The starting design was an 80-residue helical minibinder that lay with its first helix along the target, a Bacteroidota/Chlorobiota group protein annotated as a viral A-type inclusion protein. All structures and binding changes described here were computed, and none was checked by measurement.

Target sequence: MRLIFLYVFILISCESKVDTHQSNMELLDDVVNIHDELMVKMKDLKSLKNELTQDGVEPDNQLILELDNARSSMMKFMKKFSEDFQFDKYPMDRESYQDIDEKGLSIVNDKLKGQKKIVLEVSELFETSIANAEAAIKN

Starting binder: DEETEELMLEAHFLAIRVVRLYYYMRENGLENDPEAREEFRRLLAELARLIRALKRRGGFTEEEAEALVRFEAFLAAFLQ

Predicted complex (target, then binder):
Amino acid sequence: MRLIFLYVFILISCESKVDTHQSNMELLDDVVNIHDELMVKMKDLKSLKNELTQDGVEPDNQLILELDNARSSMMKFMKKFSEDFQFDKYPMDRESYQDIDEKGLSIVNDKLKGQKKIVLEVSELFETSIANAEAAIKN
Amino acid sequence: DEETEELMLEAHFLAIRVVRLYYYMRENGLENDPEAREEFRRLLAELARLIRALKRRGGFTEEEAEALVRFEAFLAAFLQ
């Protein structure tokens, strides 16, 4: 009876660890892919701000403030991500998976979920600020 | 300074891209694929350039700089 419970407990723990690791890999891919898309658009934030400024738009105009906020939010996201994750540690270093326990996997999972929420908010700021600036310029 | 911080963040994410490409190549049997190796070499050269720029600006502690040198050496050995 006790050996059966121990065996079942071990099997349940192994499946939970693998599931959490797979979730971490998916979340990491999501965050990095969104980051890479936003990096491509960073030049649009700068270009649109420069064009508005050349058209005489004041620095305290809402269009300029929104472009600046989008860029600032991207930099803040990147800083927090770099503080939370090291390129030579889990989940970047996949060989460290062998040495990490279930609690450590869960901590990374929570951090990645938080990072995904933040980068999606940054993506929304990019989308809104760019669309508004483009509409103003084309008008 | 703001420019130094921006370079640090770029270097961190570039290191992430290098590590991700490394595991992508290993997982897909692309260790000897010429296009994958060329991209890996390009990213590693770019990272090395950013690290040198940051060292000149004092953007890394001595310990951080040494860790990055060991990391670069490890990845460069993969290209051999």
């Amino acid at each position: 009876m006790r050996l059966i419970f121990l065996y079942v407990f071990i099997l349940i723990s192994c499946e939970s660890k693998v599931d959490t690791h797979q979730s971490n890999m998916e979340l990491l891919d999501d965050v990095v892919n969104i980051h890479d898309e936003l990096m491509v658009k960073m030049k649009d934030l700068k270009s649109l701000k420069n064009e508005l400024t050349q058209d005489g738009v004041e620095p305290d105009n809402q269009l300029i403030l929104e472009l600046d906020n989008a860029r600032s939010s991207m930099m803040k996201f990147m800083k927090k991500f770099s503080e939370d994750f090291q390129f030579d540690k889990y989940p970047m270093d996949r060989e460290s998976y062998q040495d990490i326990d279930e609690k450590g996997l869960s901590i990374v999972n929570d951090k990645l979920k938080g990072q995904k929420k933040i980068v999606l908010e940054v993506s929304e700021l990019f989308e809104t600020s760019i669309a508004n600036a483009e509409a103003a310029i084309k008008n | 300074d703001e420019e130094t911080e921006e370079l640090m963040l770029e270097a961190h994410f570039l290191a992430i891209r290098v590590v991700r490409l490394y595991y992508y190549m290993r997982e897909n049997g692309l260790e000897n694929d010429p296009e994958a190796r060329e991209e890996f070499r390009r990213l590693l050269a770019e990272l090395a350039r950013l690290i040198r720029a940051l060292k000149r600006r004092g953007g890394f502690t001595e310990e951080e700089a040494e860790a990055l040198v060991r990391f670069e050496a490890f990845l460069a050995a993969f290209l051999q």

In the middle of helix 1, the binder's L9, F13, A15, I16 and V19 met a largely hydrophobic target surface that included M78, F81 and the loop residues F87 and M92. Binder F71, from helix 3, also reached F87. Salt bridges flanked this patch, joining binder E5, E6, R20, R26 and E27 to target K79, R71, D29, E95 and R94, respectively.

Each trial applied replacements to the reference, meaning the best design up to that point, and was compared with it.

## Trial 1: I16L+R20H

With I16L+R20H, computed binding went down sharply. Binder I16 had rested against target F81, F87 and M92, while R20 paired with target D29. The variant could not be placed reliably. Leucine branches differently from isoleucine and histidine is usually uncharged, so either shape or charge could have mattered.

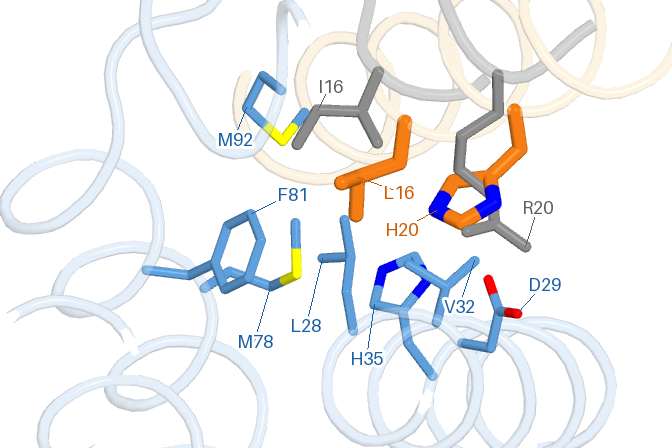
I16L+R20H near target D29, V32, F81 and M92, with old side chains in gray, new ones in orange and target residues in blue. In every panel, a dashed line is a polar contact in that particular model; the text goes by what most predictions agree on, which may be fewer bonds.

## Trial 2: E5P+R20H

E5P+R20H ranked about level with the reference, which was kept. Proline gave up the salt bridge to target K79, and H20 held target D29 by a hydrogen bond instead of a salt bridge. Binder R70 and F74 gained contacts around target F87. That histidine was tolerated here suggests I16L was the greater problem in trial 1.

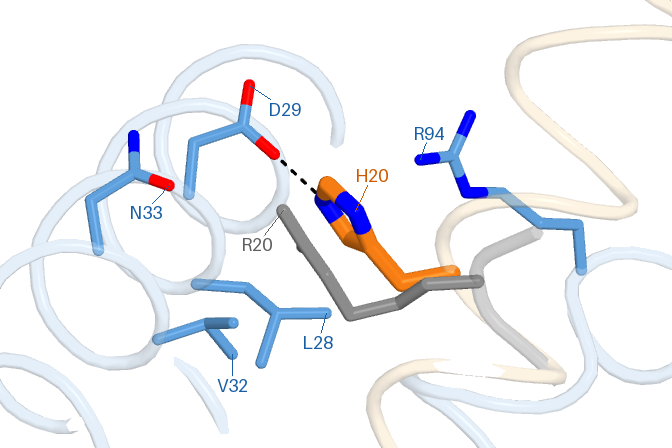
R20H beside target D29, V32 and R94.

## Trial 3: I16K+V19T

The I16K+V19T variant was expected to be a much weaker binder, and its position on the target was uncertain. Both original side chains had touched target M92. Lysine at 16 would bring a charge into a hydrophobic cluster, a plausible cost, though its effect was not separated from threonine's.

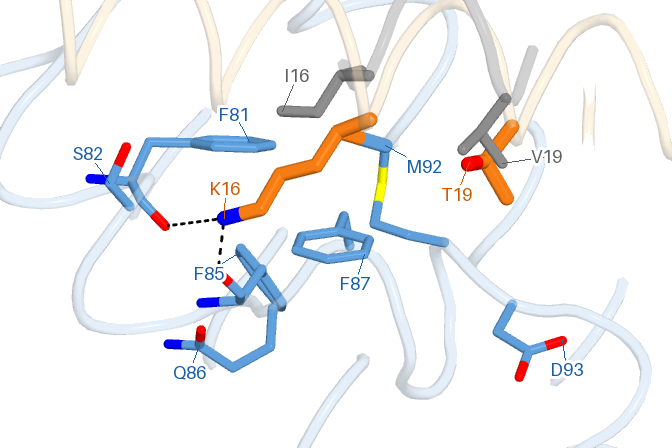
I16K+V19T near target F81, F87 and M92.

## Trial 4: F13L+E27R

F13L+E27R ranked far worse. Binder F13 had nestled among target H35, F77, M78 and F81, and E27 had paired with target R94. No dependable complex emerged, but leucine might have underfilled the aromatic site, and arginine might have repelled R94.

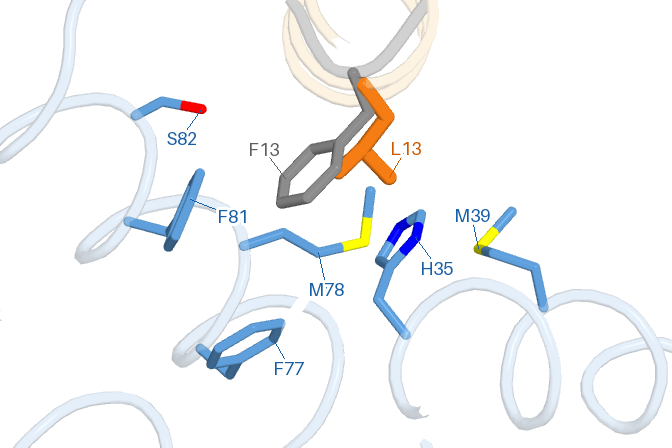
F13L near target H35, F77, M78 and F81, with the variant laid onto the earlier design's pose.

## Trial 5: L44I

Computed binding went up greatly with L44I, and this variant became the reference. Position 44 lies in helix 2, and neither side chain made lasting contact with the target. Elsewhere, binder R70 gained a hydrogen bond to target Q86 and a salt bridge to D88, and binder F74 met target F87.

Altered internal packing may have seated helix 3 better. However, similar contacts brought no net gain in trial 2, so they do not fully explain the result.

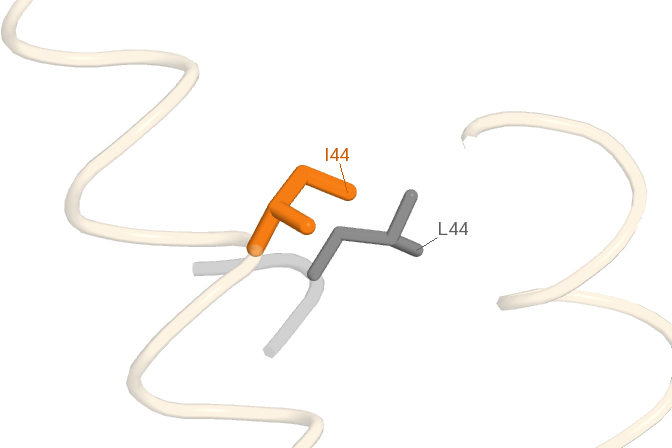
L44I, with no target residue close enough to be drawn.

## Trial 6: R17K+Y23S

R17K+Y23S ranked worse. Lysine preserved the salt bridge that R17 made with target D36 in the reference. Binder Y23 had lain against target D93 and R94 and hydrogen-bonded to D93, whereas the small serine only grazed M92 and R94. Binder R70 also lost its links to target Q86 and D88, so the hold on this loop appeared looser.

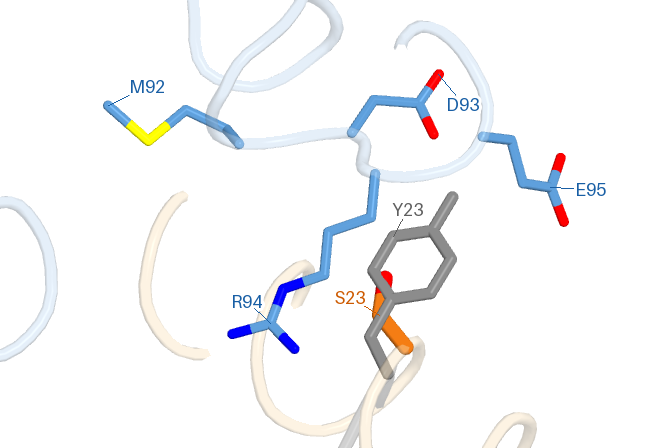
Y23S beside target M92, D93, R94 and E95.

## Trial 7: Y23S+E27L

For Y23S+E27L, computed binding went down steeply. Both new side chains touched target R94, but serine lacked tyrosine's hydrogen bond to target D93, and leucine could not keep glutamate's salt bridge to R94. Binder R70 again let go of the loop. The larger drop than in trial 6 hinted that the charge at 27 was useful.

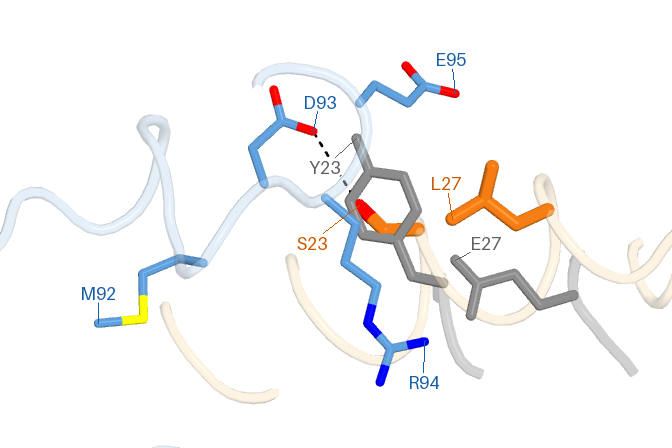
Y23S+E27L facing target D93, R94 and E95.

## Trial 8: E10Q

E10Q left computed binding essentially unchanged and was not adopted. Glutamate had only brushed target M39 and M78, while glutamine settled against M39. With no salt bridge at stake, removing the charge apparently mattered little.

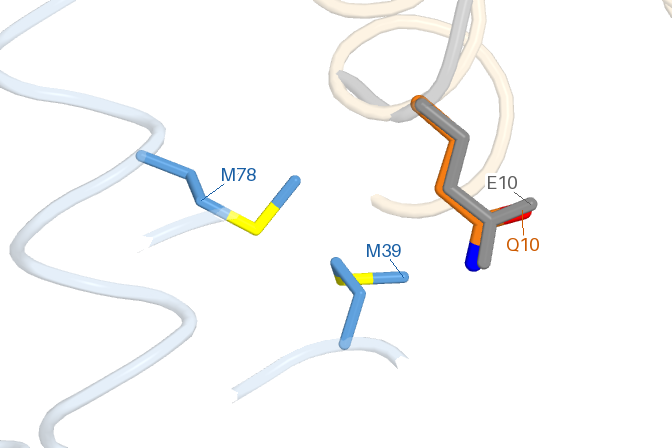
E10Q next to target M39 and M78.

## Trial 9: F13T

F13T alone was expected to make a weaker binder. Threonine hydrogen-bonded to target H35 but lost the ring's contacts with F77, M78 and F81. The binder shifted, with its E2 and E5 engaging target R71 as contacts with target M75 and K79 disappeared. A small polar group seemed a poor substitute for a ring that filled this site.

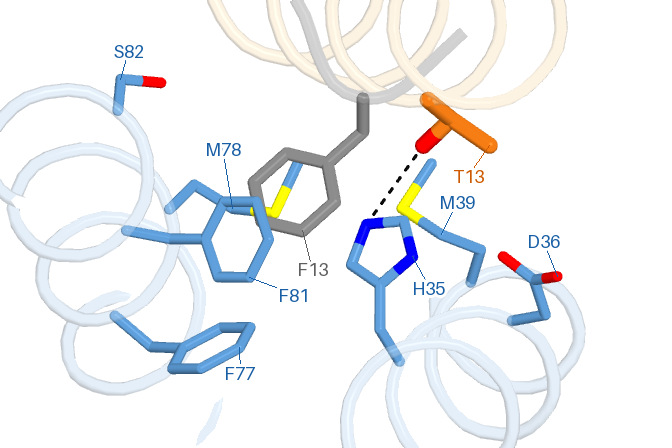
F13T among target H35, F77, M78 and F81.

## Trial 10: R17K

On its own, R17K ranked about the same, and the reference stood. Lysine kept the salt bridge to target D36, so either positive side chain seemed adequate in this design. That made Y23S the likelier cause of the decline in trial 6.

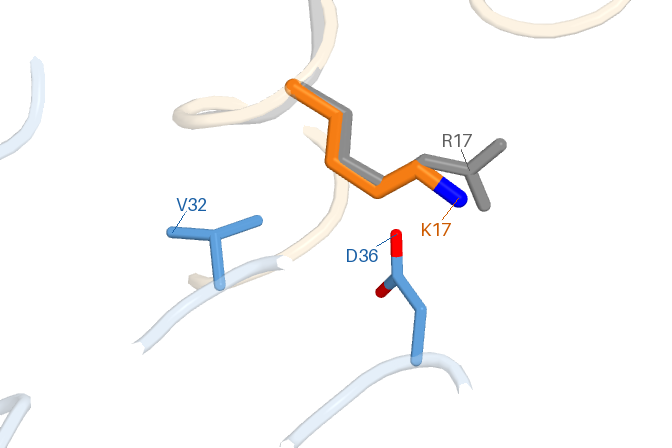
R17K near target V32 and D36.

## Trial 11: E5D+R20N

Computed binding went down with E5D+R20N. The shorter aspartate no longer held target K79. Asparagine hydrogen-bonded to target R94, abandoning arginine's salt bridge to D29 and its contact with V32, and binder Y23 lost its packing against target D93. Both salt bridges had also vanished in trial 2 without net cost, so their loss alone is an incomplete explanation.

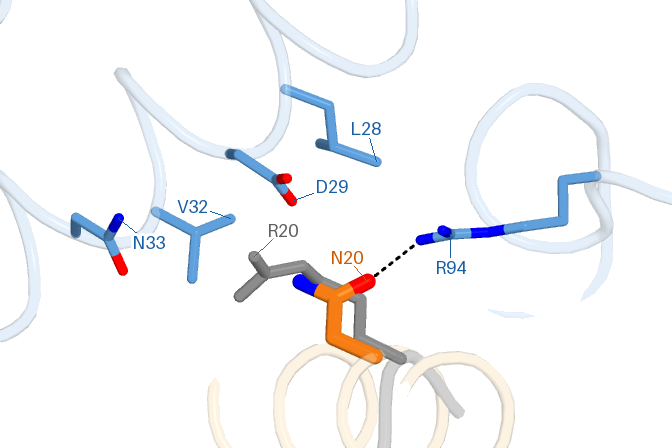
R20N near target D29, V32 and R94.

## Trial 12: F71W+F74N

F71W+F74N, both in helix 3, ranked worse. Both phenylalanines had touched target F87; tryptophan still did, but asparagine did not. Binder L68 reached F87 as binder I16 lost it, and R70 released target Q86 and D88. A bulkier ring paired with a polar neighbor may have disturbed the hydrophobic cradle around F87.

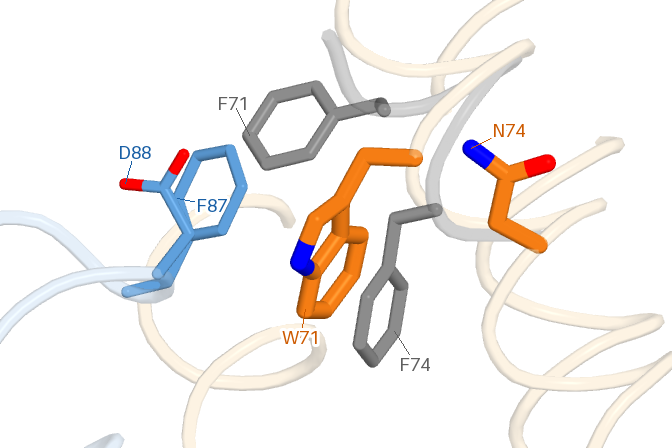
F71W+F74N by target F87 and D88, with the old binder laid onto the new pose.

## Trial 13: I16V+R20M

I16V+R20M was expected to be a stronger binder and became the reference. Valine kept target F87 and M92 but no longer reached F81. Methionine traded the salt bridge with target D29 for nonpolar contact with L28, while retaining V32. Binder H12 gained target F81, V19 gained F87, and R17 hydrogen-bonded to N33.

Valine retains isoleucine's branching near the backbone, and methionine's flexible chain suits a hydrophobic surface. Together they may have let the helix settle better, but neither was tested alone.

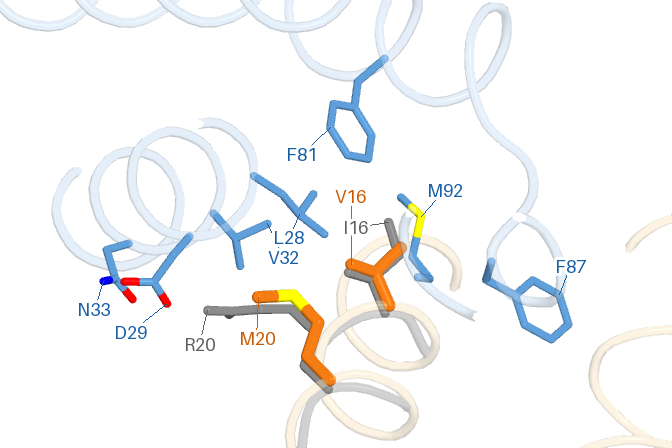
I16V+R20M among target L28, V32, F87 and M92.

## Trial 14: H12Q+F74L

H12Q+F74L made little difference to computed binding and was not carried forward. Glutamine kept histidine's contact with target S82 and its hydrogen bond to the backbone of F85, while dropping F81 and Q86. Leucine still touched target F87. Aromatic rings therefore seemed dispensable at these two positions.

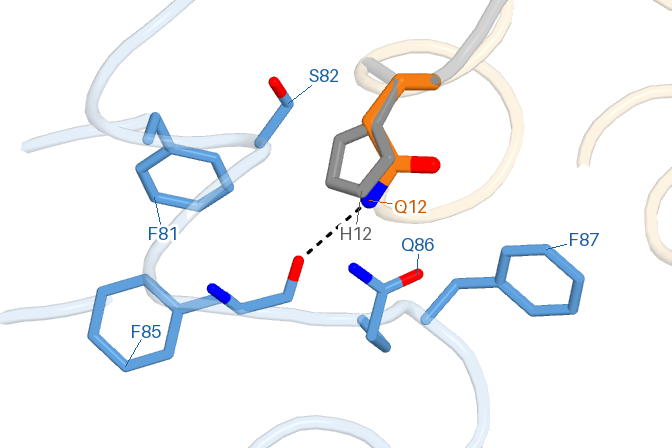
H12Q near target F81, S82, F85 and Q86.

## Trial 15: V19T+F74H

The V19T+F74H variant ranked much worse. Threonine only skimmed target F87 and M92, where valine had sat, and histidine lost phenylalanine's contact with F87. Binder F71 also left F87, and H12 lost its hydrogen bond to the target's F85 backbone. As in trial 12, a polar residue at 74 accompanied a decline, though again with a second replacement.

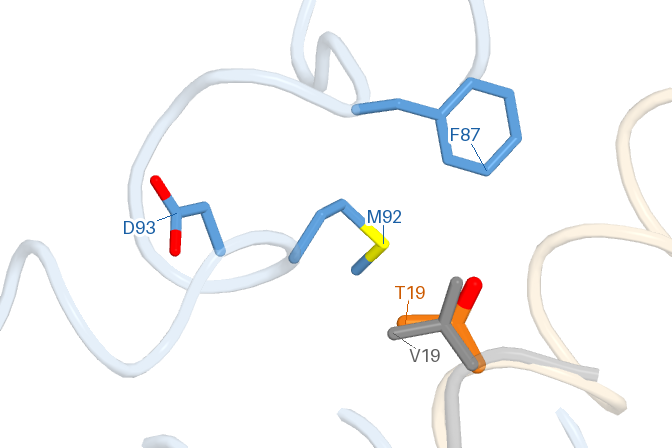
V19T beside target F87, M92 and D93.

## Trial 16: E10D+A15I

With E10D+A15I, computed binding went down. The shorter aspartate kept only faint contact with target M39, where glutamate had rested in this reference. Isoleucine touched target F87 as alanine had, but binder V16 lost F87 and Y23 lost target E95. Extra bulk at 15 may have pushed the target loop away.

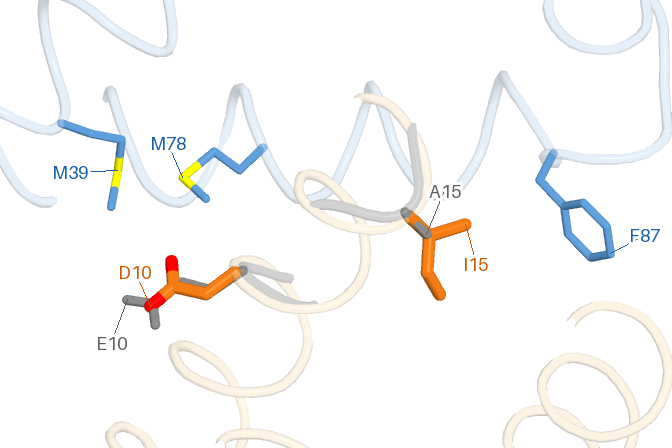
E10D+A15I near target M39, M78 and F87.

## Trial 17: R17K+E27I

R17K+E27I was expected to be a far weaker binder. Lysine retained the salt bridge to target D36 and touched V32, but lacked arginine's hydrogen bond to N33. Isoleucine scarcely reached target R94, glutamate's former partner. Lost charge at 27 is a likely cause, although the N33 bond was new since trial 10, so R17K may also have contributed.

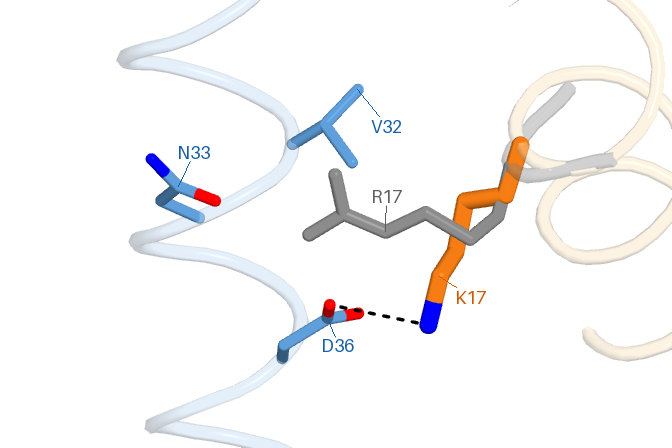
R17K near target V32, N33 and D36.

## Trial 18: V19T+Y23S

V19T+Y23S ranked better and became the reference. Where valine had made only nonpolar contacts with target F87 and M92, threonine hydrogen-bonded to the F87 backbone and touched D88, M92 and D93. Serine lost tyrosine's contact with target E95 but kept a hydrogen bond to D93 and added one to the R94 backbone. Binder F74 also reached target D88.

Each replacement had previously appeared only in losing variants. Combined, and with V16 and M20 present, the two small hydroxyl side chains may have let the loop come close enough to offer its backbone.

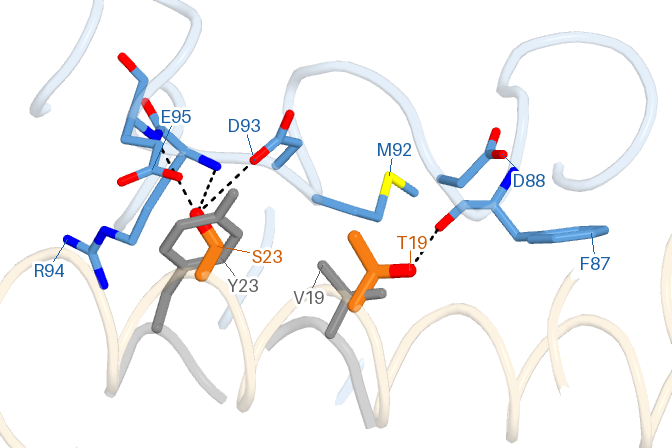
V19T+Y23S against target F87, D88, M92, D93 and R94.

## The final design

The best design overall came from trial 18 and carried I16V+V19T+M20 in the center of helix 1, the methionine coming from R20M, together with Y23S and L44I. It ranked far better than the start, and its interface was predicted with confidence.

Final binder: DEETEELMLEAHFLAVRVTMLYSYMRENGLENDPEAREEFRRLIAELARLIRALKRRGGFTEEEAEALVRFEAFLAAFLQ

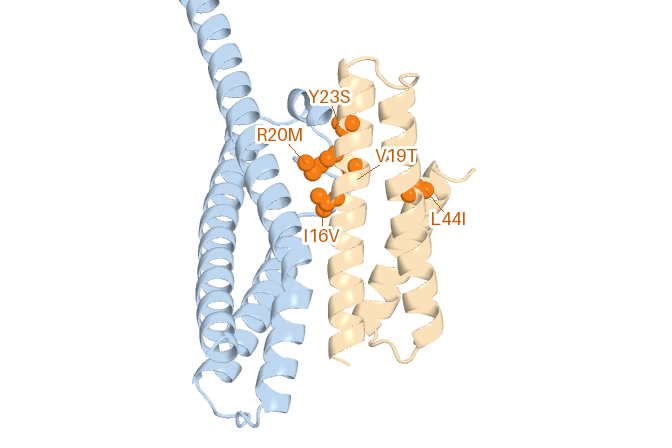
The whole final complex, with the target in pale blue, the binder in pale orange and side chains that differ from the start as orange spheres.

## What this target wants

The predictions favored a hydrophobic center, with phenylalanine at binder position 13 against target H35, F77, M78 and F81, and L9 alongside. Around target F87 they favored small A15, compact branched V16, F71 and a nonpolar residue at 74. Methionine at 20, together with V16, suited target L28 and V32. Away from the interface, isoleucine was preferred at 44.

At the edges, the predictions favored an acid at binder 27 for target R94 and a positive residue at 17 for target D36. Binder E6 and R26 also retained their salt bridges. Threonine at 19 and serine at 23 were favored as a pair that hydrogen-bonded to the target loop, with no evidence that either helped alone.

The predictions argued most directly against a small polar residue at 13. From paired replacements, they also cautioned against leucine or lysine at 16, bulk at 15, polar residues at 74 and loss of the negative charge at 27.